# A nanobody against an Arm DNA-binding domain

The starting design is a nanobody set against a bacterial Arm DNA-binding domain-containing protein. All structures and binding outcomes here are computer predictions, not measurements.

Target: MKKENFTVTRISAYRCEDGKQQSIFWDAKTPGLGLRVTQSGSRAYVFESRLVGKTLRITIGDARVLDLGRAQLEATRLKALVGEGIHLSSRL

Starting nanobody: QVQLQESGGGLVQAGGSLRLSCAASGSTSGIDSMGWYRQAPGKQREFVAISWDVITLYAGSVKGRFTISRDNAKNTVYLQMNSLEPEDTAVYYCNVQISDDEYWGQGTQVTVSA

Predicted structure:
């Protein structure tokens, strides 16, 4: 599936792929921001980053409570935080 | 697959300290990150601290007061919580990631009295 910009309509329409326990759909506008949809229908925004094959995934919040714009702001904040952490660790 | 056992919660006065522990057992090779979230009554679960490779991350509300550490030989992550405030009252959850799989503990209650 191609990345597309998240919209309120698209967020409500994403569904867990058949045969999986969860699917994650990624926002083209906000790098690292995803929507995790479980087989049971739970929907949460997540932030994901990778470093040398290791995955960091931070749960941002329930998509039924947290609106898209706030999720995008938080993902942007988390991306900056991770970037700062990588920069500092390279000096050590 | 992977079982998480949390400990160290309890009741403490404001200004006090607690240390949380979470031990991972089972199929634990390849842990990408270990960390802590918390959920106060009526609020969403929120990120607290994560240890990811050589990088540690803290929520702004706990930075400078909380310290995350790991003992990789025991597959155990710790959260040292100092200068506790009533606003830190929550159920604290351990989180472990192995590739695309995510594991959660059952939670341990932390209550900070004024």
């Amino acid at each position: 599936m191609k990345k597309e910009n998240f919209t309120v309509t698209r967020i409500s329409a994403y569904r867990c792929e058949d045969g999986k326990q969860q699917s994650i759909f990624w926002d083209a506008k906000t790098p690292g921001l995803g929507l995790r949809v479980t087989q049971s229908g739970s929907r949460a925004y997540v932030f994901e980053s990778r470093l040398v094959g290791k995955t960091l995934r931070i749960t941002i919040g329930d998509a039924r409570v947290l609106d898209l714009g706030r999720a995008q702001l938080e993902a942007t904040r988390l991306k900056a935080l991770v970037g700062e952490g990588i920069h500092l660790s390279s000096r050590l | 697959q992977v079982q998480l056992q949390e400990s160290g919660g309890g009741l403490v006065q404001a200004g006090g300290s607690l240390r949380l522990s979470c031990a991972a057992s089972g199929s634990t090779s390849g842990i990408d990150s270990m960390g802590w979230y918390r959920q106060a009554p009526g609020k969403q679960r929120e990120f607290v601290a994560i240890s990811w490779d050589v990088i540690t991350l803290y929520a702004g509300s706990v930075k400078g007061r909380f310290t995350i550490s790991r003992d990789n030989a025991k597959n155990t992550v710790y959260l040292q919580m100092n200068s506790l405030e009533p606003e830190d009252t929550a159920v604290y959850y351990c989180n472990v990631q192995i590739s695309d799989d995510e594991y959660w503990g059952q939670g341990t209650q932390v209550t900070v009295s004024a």

Numbering is sequential along each chain, and residues are the nanobody's unless marked as the target's. CDR2 lies across a target strand and helix, framework residues extend the contact, and CDR3 reaches two target arginines. Each candidate is compared with the template, the best design so far.

## 1. Positions 52 and 97

Q: What happens on changing tryptophan 52 to phenylalanine and glutamine 97 to asparagine?

A: The predicted effect is negative. Trp52 covers a broad patch around target Leu51 and Leu56, and Gln97 hydrogen-bonds to the backbone of target Arg57. With both shrunk, no reliable pose emerges to explain the loss.

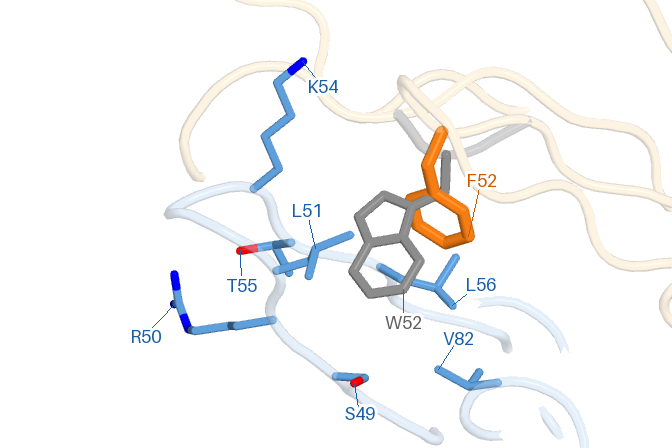
Tryptophan 52 (gray) to phenylalanine (orange), overlaid on the template's pose near target Leu51, Lys54 and Leu56 (blue). Only one of the repeated predictions is pictured each time, with dashes for its possible hydrogen bonds; the text counts only contacts that most of the models share.

## 2. Positions 54 and 56

Q: What about valine 54 to threonine with threonine 56 to lysine?

A: The pair is predicted to strengthen binding and becomes the template. Val54 only grazes target Ser89, whereas the similarly shaped threonine offers it a hydrogen bond. Neither residue at 56 makes steady contact. Backbone hydrogen bonds also rearrange elsewhere, so the cause is uncertain.

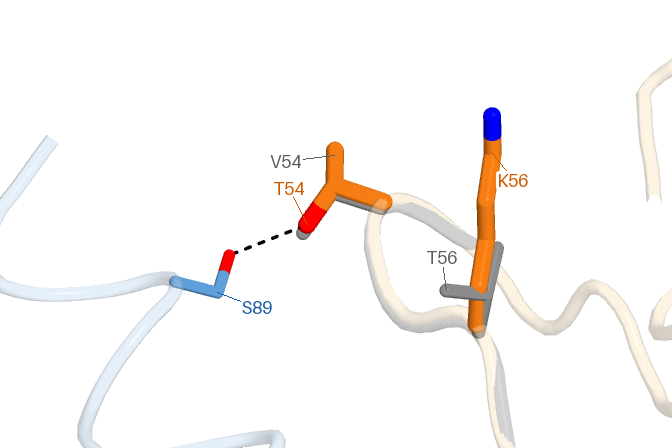
Valine 54 to threonine and threonine 56 to lysine, with target Ser89.

## 3. Position 54

Q: How does threonine 54 to serine fare?

A: It is predicted to be tolerated, and the template stands. Serine loses the hydrogen bond to target Ser89, suggesting that this bond contributes little.

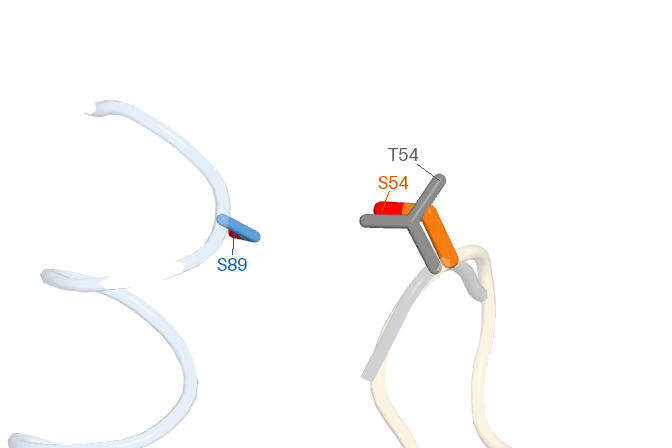
Threonine 54 to serine, beside target Ser89.

## 4. Positions 33 and 55

Q: What follows from serine 33 to threonine plus isoleucine 55 to threonine?

A: The predicted effect is strongly negative, with no dependable pose. Ser33 only brushes target Thr55, but Ile55 rests on target Gly85 and Ile86. A smaller, polar residue may suit that helix surface poorly, though either replacement could be responsible.

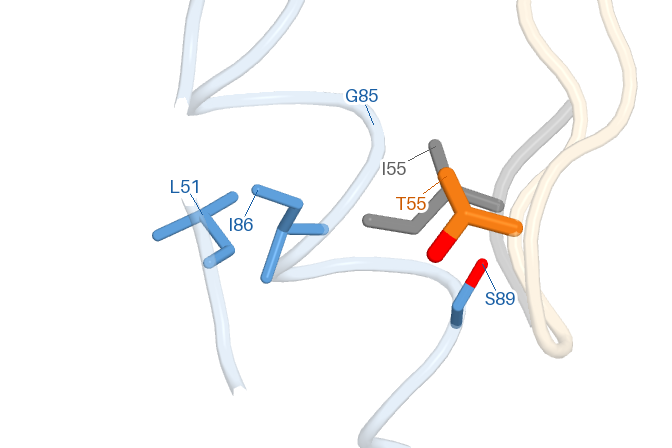
Isoleucine 55 to threonine, near target Gly85 and Ile86.

## 5. Position 52

Q: What does tryptophan 52 to histidine do?

A: The predicted effect is neutral, so the template stays. The smaller ring covers less but still meets target Leu51, Lys54 and Leu56, and its backbone hydrogen-bond partner switches from target Lys54 to Leu51. Tryptophan's full bulk seems unnecessary.

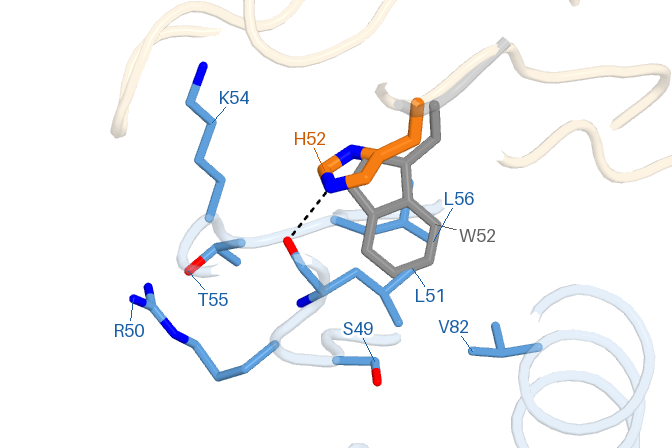
Tryptophan 52 to histidine, with target Leu51, Lys54 and Leu56.

## 6. Position 55

Q: And isoleucine 55 to tyrosine?

A: This is predicted to weaken binding, and no pose is convincing. Target Gly85 has no side chain, letting isoleucine lie close to the helix, where a large ring with a hydroxyl probably fits badly.

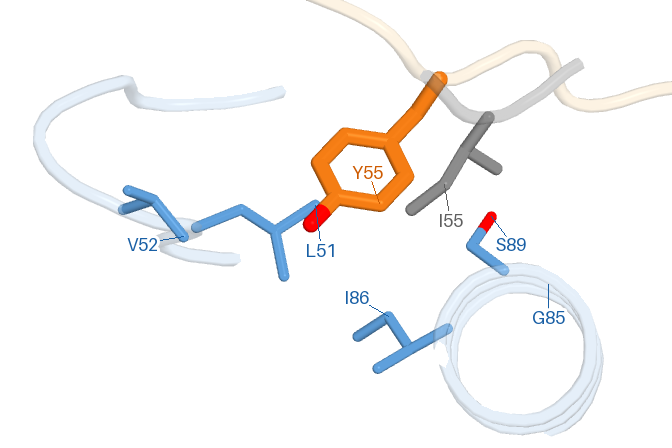
Isoleucine 55 to tyrosine, near target Gly85 and Ile86.

## 7. Position 32

Q: What comes of aspartate 32 to threonine?

A: The replacement is predicted to be tolerated but is not kept. Asp32 contacts target Lys54 and hydrogen-bonds to the backbone of target Thr55, which threonine merely grazes. Gln97 regains its bond to the backbone of target Arg57, perhaps compensating.

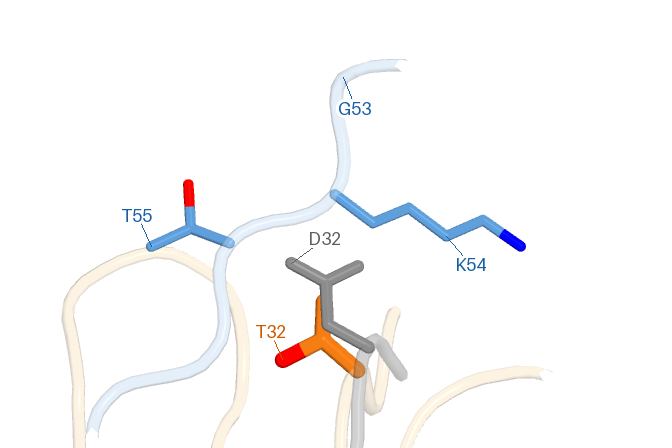
Aspartate 32 to threonine, beside target Lys54 and Thr55.

## 8. Positions 33 and 52

Q: How do serine 33 to glutamine and tryptophan 52 to phenylalanine fare together?

A: They are predicted to be advantageous, and both enter the template. Glutamine's longer side chain can reach further, and it hydrogen-bonds to the backbone of target Arg57. Phe52 gives up tryptophan's hydrogen bond but keeps the central packing and adds target Val52. Neither replacement can be credited alone.

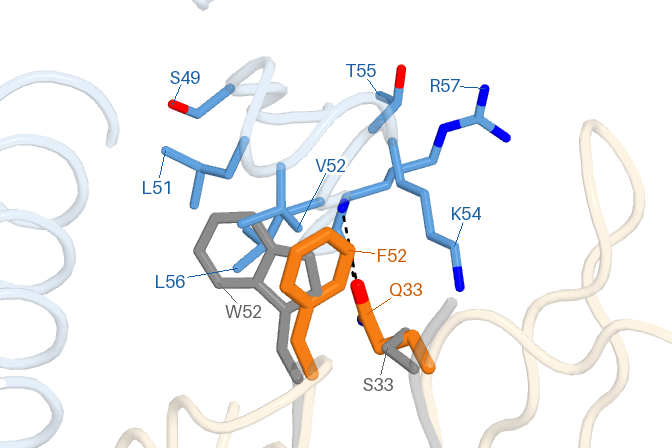
Serine 33 to glutamine and tryptophan 52 to phenylalanine, with target Leu51, Val52, Leu56 and Arg57.

## 9. Positions 53 and 55

Q: What about aspartate 53 to tyrosine with isoleucine 55 to asparagine?

A: The pair is predicted to be very damaging and yields no trustworthy pose. Asp53 lies against target Val52, where tyrosine may be too bulky. Asparagine may also be too polar for target Gly85 and Ile86.

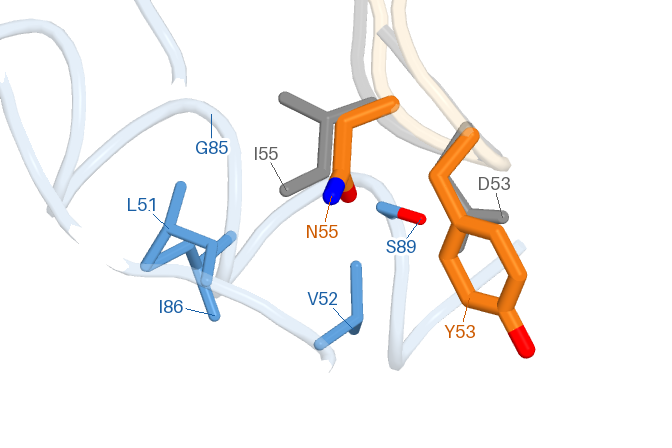
Aspartate 53 to tyrosine and isoleucine 55 to asparagine, overlaid on the template's pose near target Val52, Gly85 and Ile86.

## 10. Position 50

Q: What is the effect of isoleucine 50 to leucine?

A: Predicted binding is about unchanged, and isoleucine stays. Leucine keeps target Ile58 and adds target Leu56, while Phe47 loses target Leu78 and Leu81. One hydrophobic contact apparently trades for another.

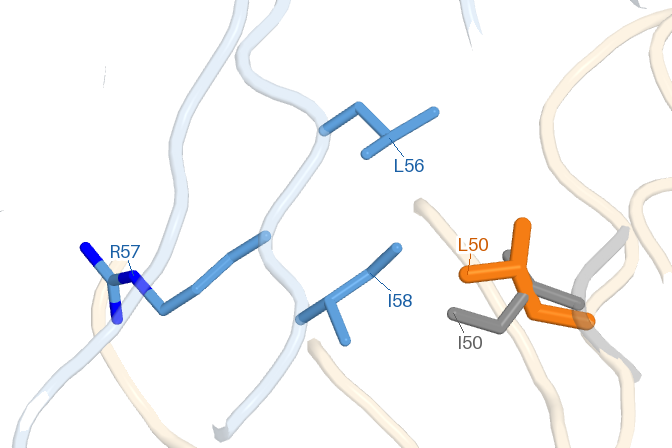
Isoleucine 50 to leucine, beside target Leu56 and Ile58.

## 11. Positions 52 and 55

Q: What happens with phenylalanine 52 to tryptophan and isoleucine 55 to histidine?

A: The predicted effect is sharply negative, leaving no credible pose. Tryptophan fits earlier templates, so suspicion falls mainly on the polar histidine ring facing target Gly85 and Ile86, though this is unproven.

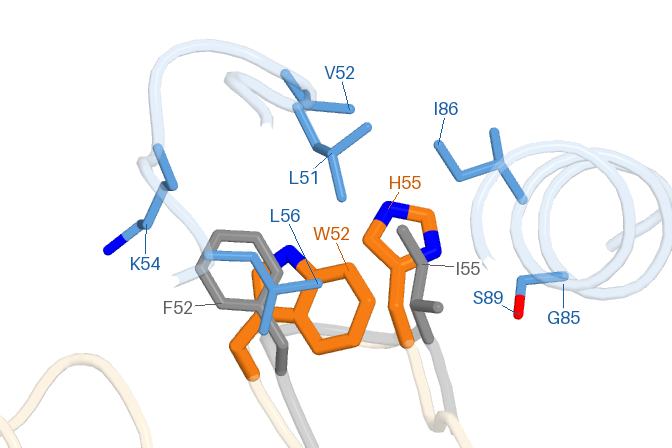
Phenylalanine 52 to tryptophan and isoleucine 55 to histidine, with target Leu51, Leu56, Gly85 and Ile86.

## 12. Position 57

Q: How does leucine 57 to valine turn out?

A: It is predicted to strengthen binding and joins the template. Leucine touches target Val82, while valine meets both Leu81 and Val82. Ile50 also regains target Leu56. The shorter side chain may let the surfaces settle together.

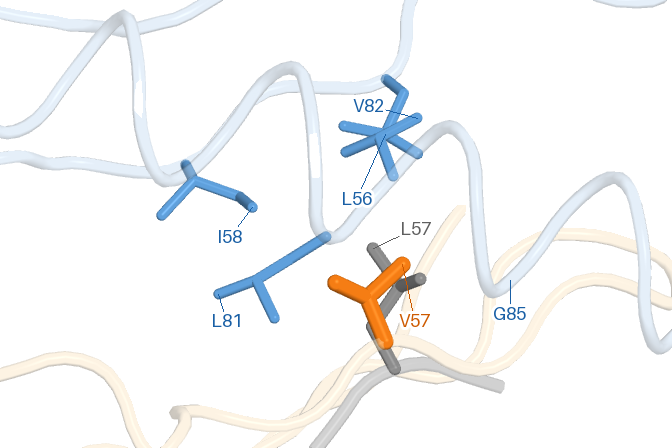
Leucine 57 to valine, near target Leu81 and Val82.

## 13. Position 99

Q: And serine 99 to glycine?

A: The predicted effect is neutral, and the template is unchanged. Neither residue at this CDR3 position holds a steady target contact.

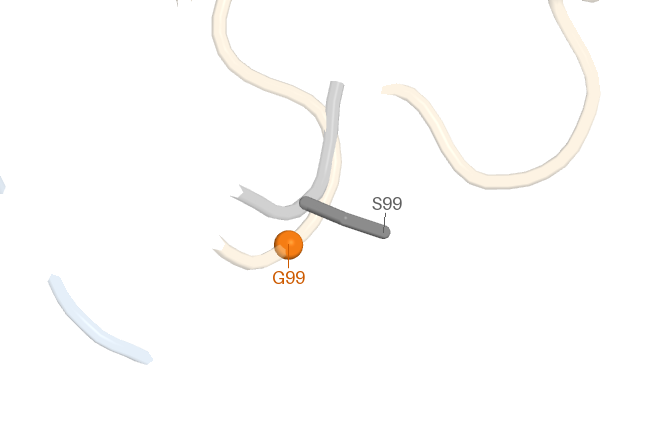
Serine 99 to glycine, with no target residue close enough to draw.

## 14. Positions 52 and 53

Q: What do phenylalanine 52 to tyrosine and aspartate 53 to asparagine do?

A: They are predicted to weaken binding. Tyr52 keeps target Leu51 and Leu56 but loses Val52, Lys54 and Thr55, and Asn53 also leaves target Val52. The added hydroxyl or the lost charge may displace the loop.

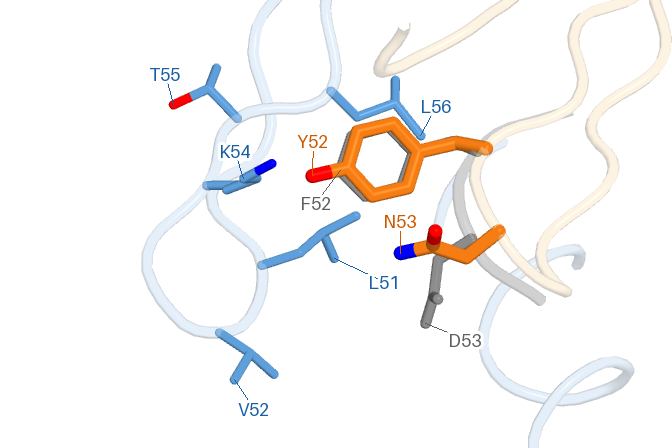
Phenylalanine 52 to tyrosine and aspartate 53 to asparagine, with target Leu51, Val52 and Leu56.

## 15. Position 97

Q: What about glutamine 97 to asparagine alone?

A: It is predicted to be tolerated, though not adopted. The shorter amide loses the hydrogen bond to the backbone of target Arg57. That bond seems dispensable here, perhaps because Gln33 binds the same residue.

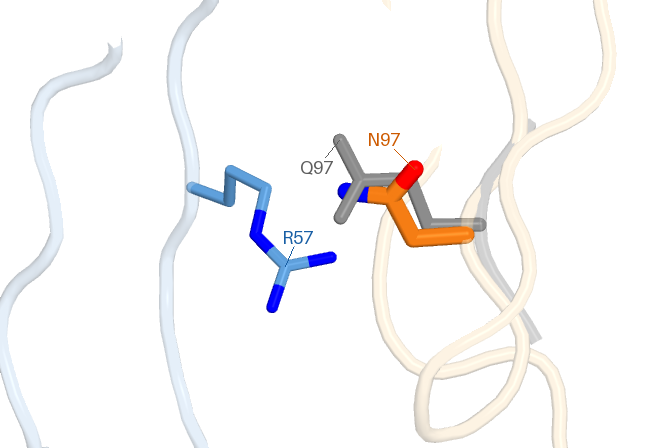
Glutamine 97 to asparagine, beside target Arg57.

## 16. Positions 53 and 56

Q: What follows from aspartate 53 to phenylalanine plus lysine 56 to asparagine?

A: The pair is predicted to weaken binding greatly, with no reliable pose. Lys56 only skims target Gly85, while Asp53 contacts target Val52. A ring at 53 may crowd the loop, but the two effects cannot be separated.

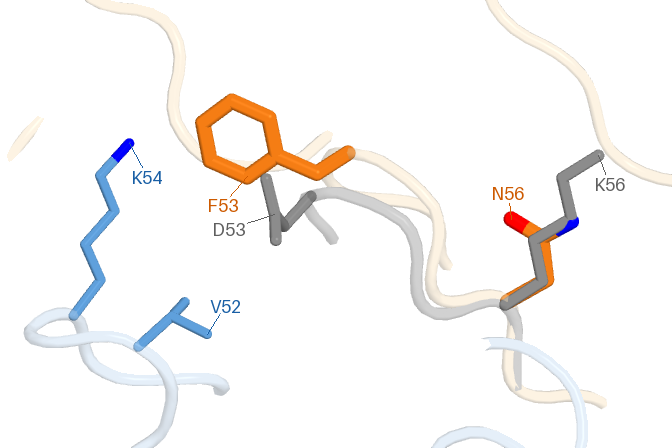
Aspartate 53 to phenylalanine and lysine 56 to asparagine, overlaid on the template's pose near target Val52 and Lys54.

## 17. Positions 32 and 57

Q: How do aspartate 32 to tryptophan and valine 57 to tryptophan fare?

A: They are predicted to be severely damaging. Trp32 trades a salt bridge with target Lys54 for packing against target Thr55 and Arg57. Trp57 keeps target Leu81 and Val82 and adds Leu56 and Ile58. However, the pose shifts, and Phe47 loses target Leu78, suggesting the added bulk disturbs the fit.

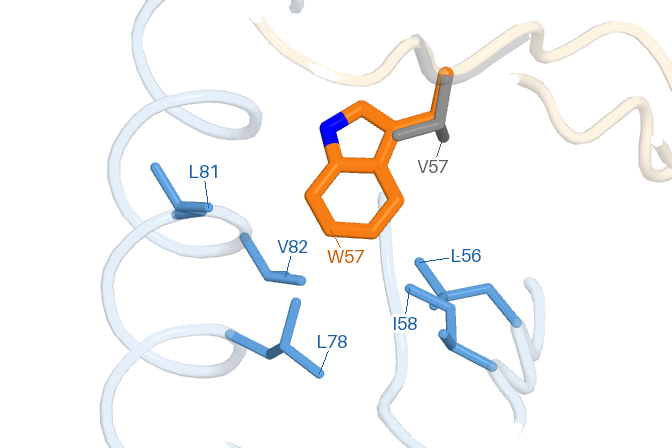
Valine 57 to tryptophan near target Leu56, Ile58, Leu81 and Val82, with the template overlaid on the new pose.

## The resulting design

Candidate 12 is the overall best, carrying Gln33, Phe52, Thr54, Lys56 and Val57. It is predicted to bind far better than the start, with moderate confidence in the modelled interface.

Final nanobody: QVQLQESGGGLVQAGGSLRLSCAASGSTSGIDQMGWYRQAPGKQREFVAISFDTIKVYAGSVKGRFTISRDNAKNTVYLQMNSLEPEDTAVYYCNVQISDDEYWGQGTQVTVSA

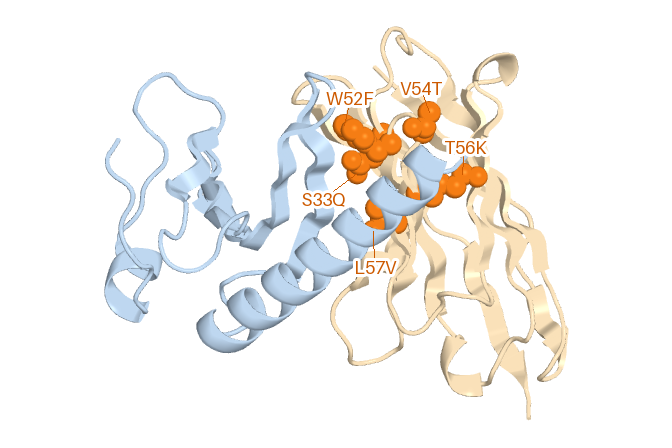
The final complex, with the target pale blue, the nanobody pale orange and changed side chains as orange spheres.

## What this target wants

The predictions favor a closely fitted hydrophobic center: phenylalanine at 52 over target Leu51 and Leu56, isoleucine at 55 on target Gly85 and Ile86, and compact valine at 57 against target Leu81 and Val82. Phe47 and isoleucine or leucine at 50 cover target Ile58.

Around this center, Gln33, Tyr37 and Gln44 hydrogen-bond to the backbone of target Arg57, Thr59 and Asp62, respectively. Asp32, Lys63 and Glu102 pair with target Lys54, Glu84 and Arg36. Positions 32, 54, 97 and 99 accept the modest replacements tried singly.

The predictions argue against polar or aromatic residues at 55. They also caution against replacing Asp53 or putting tryptophan at 32 and 57, although those replacements appear only in pairs.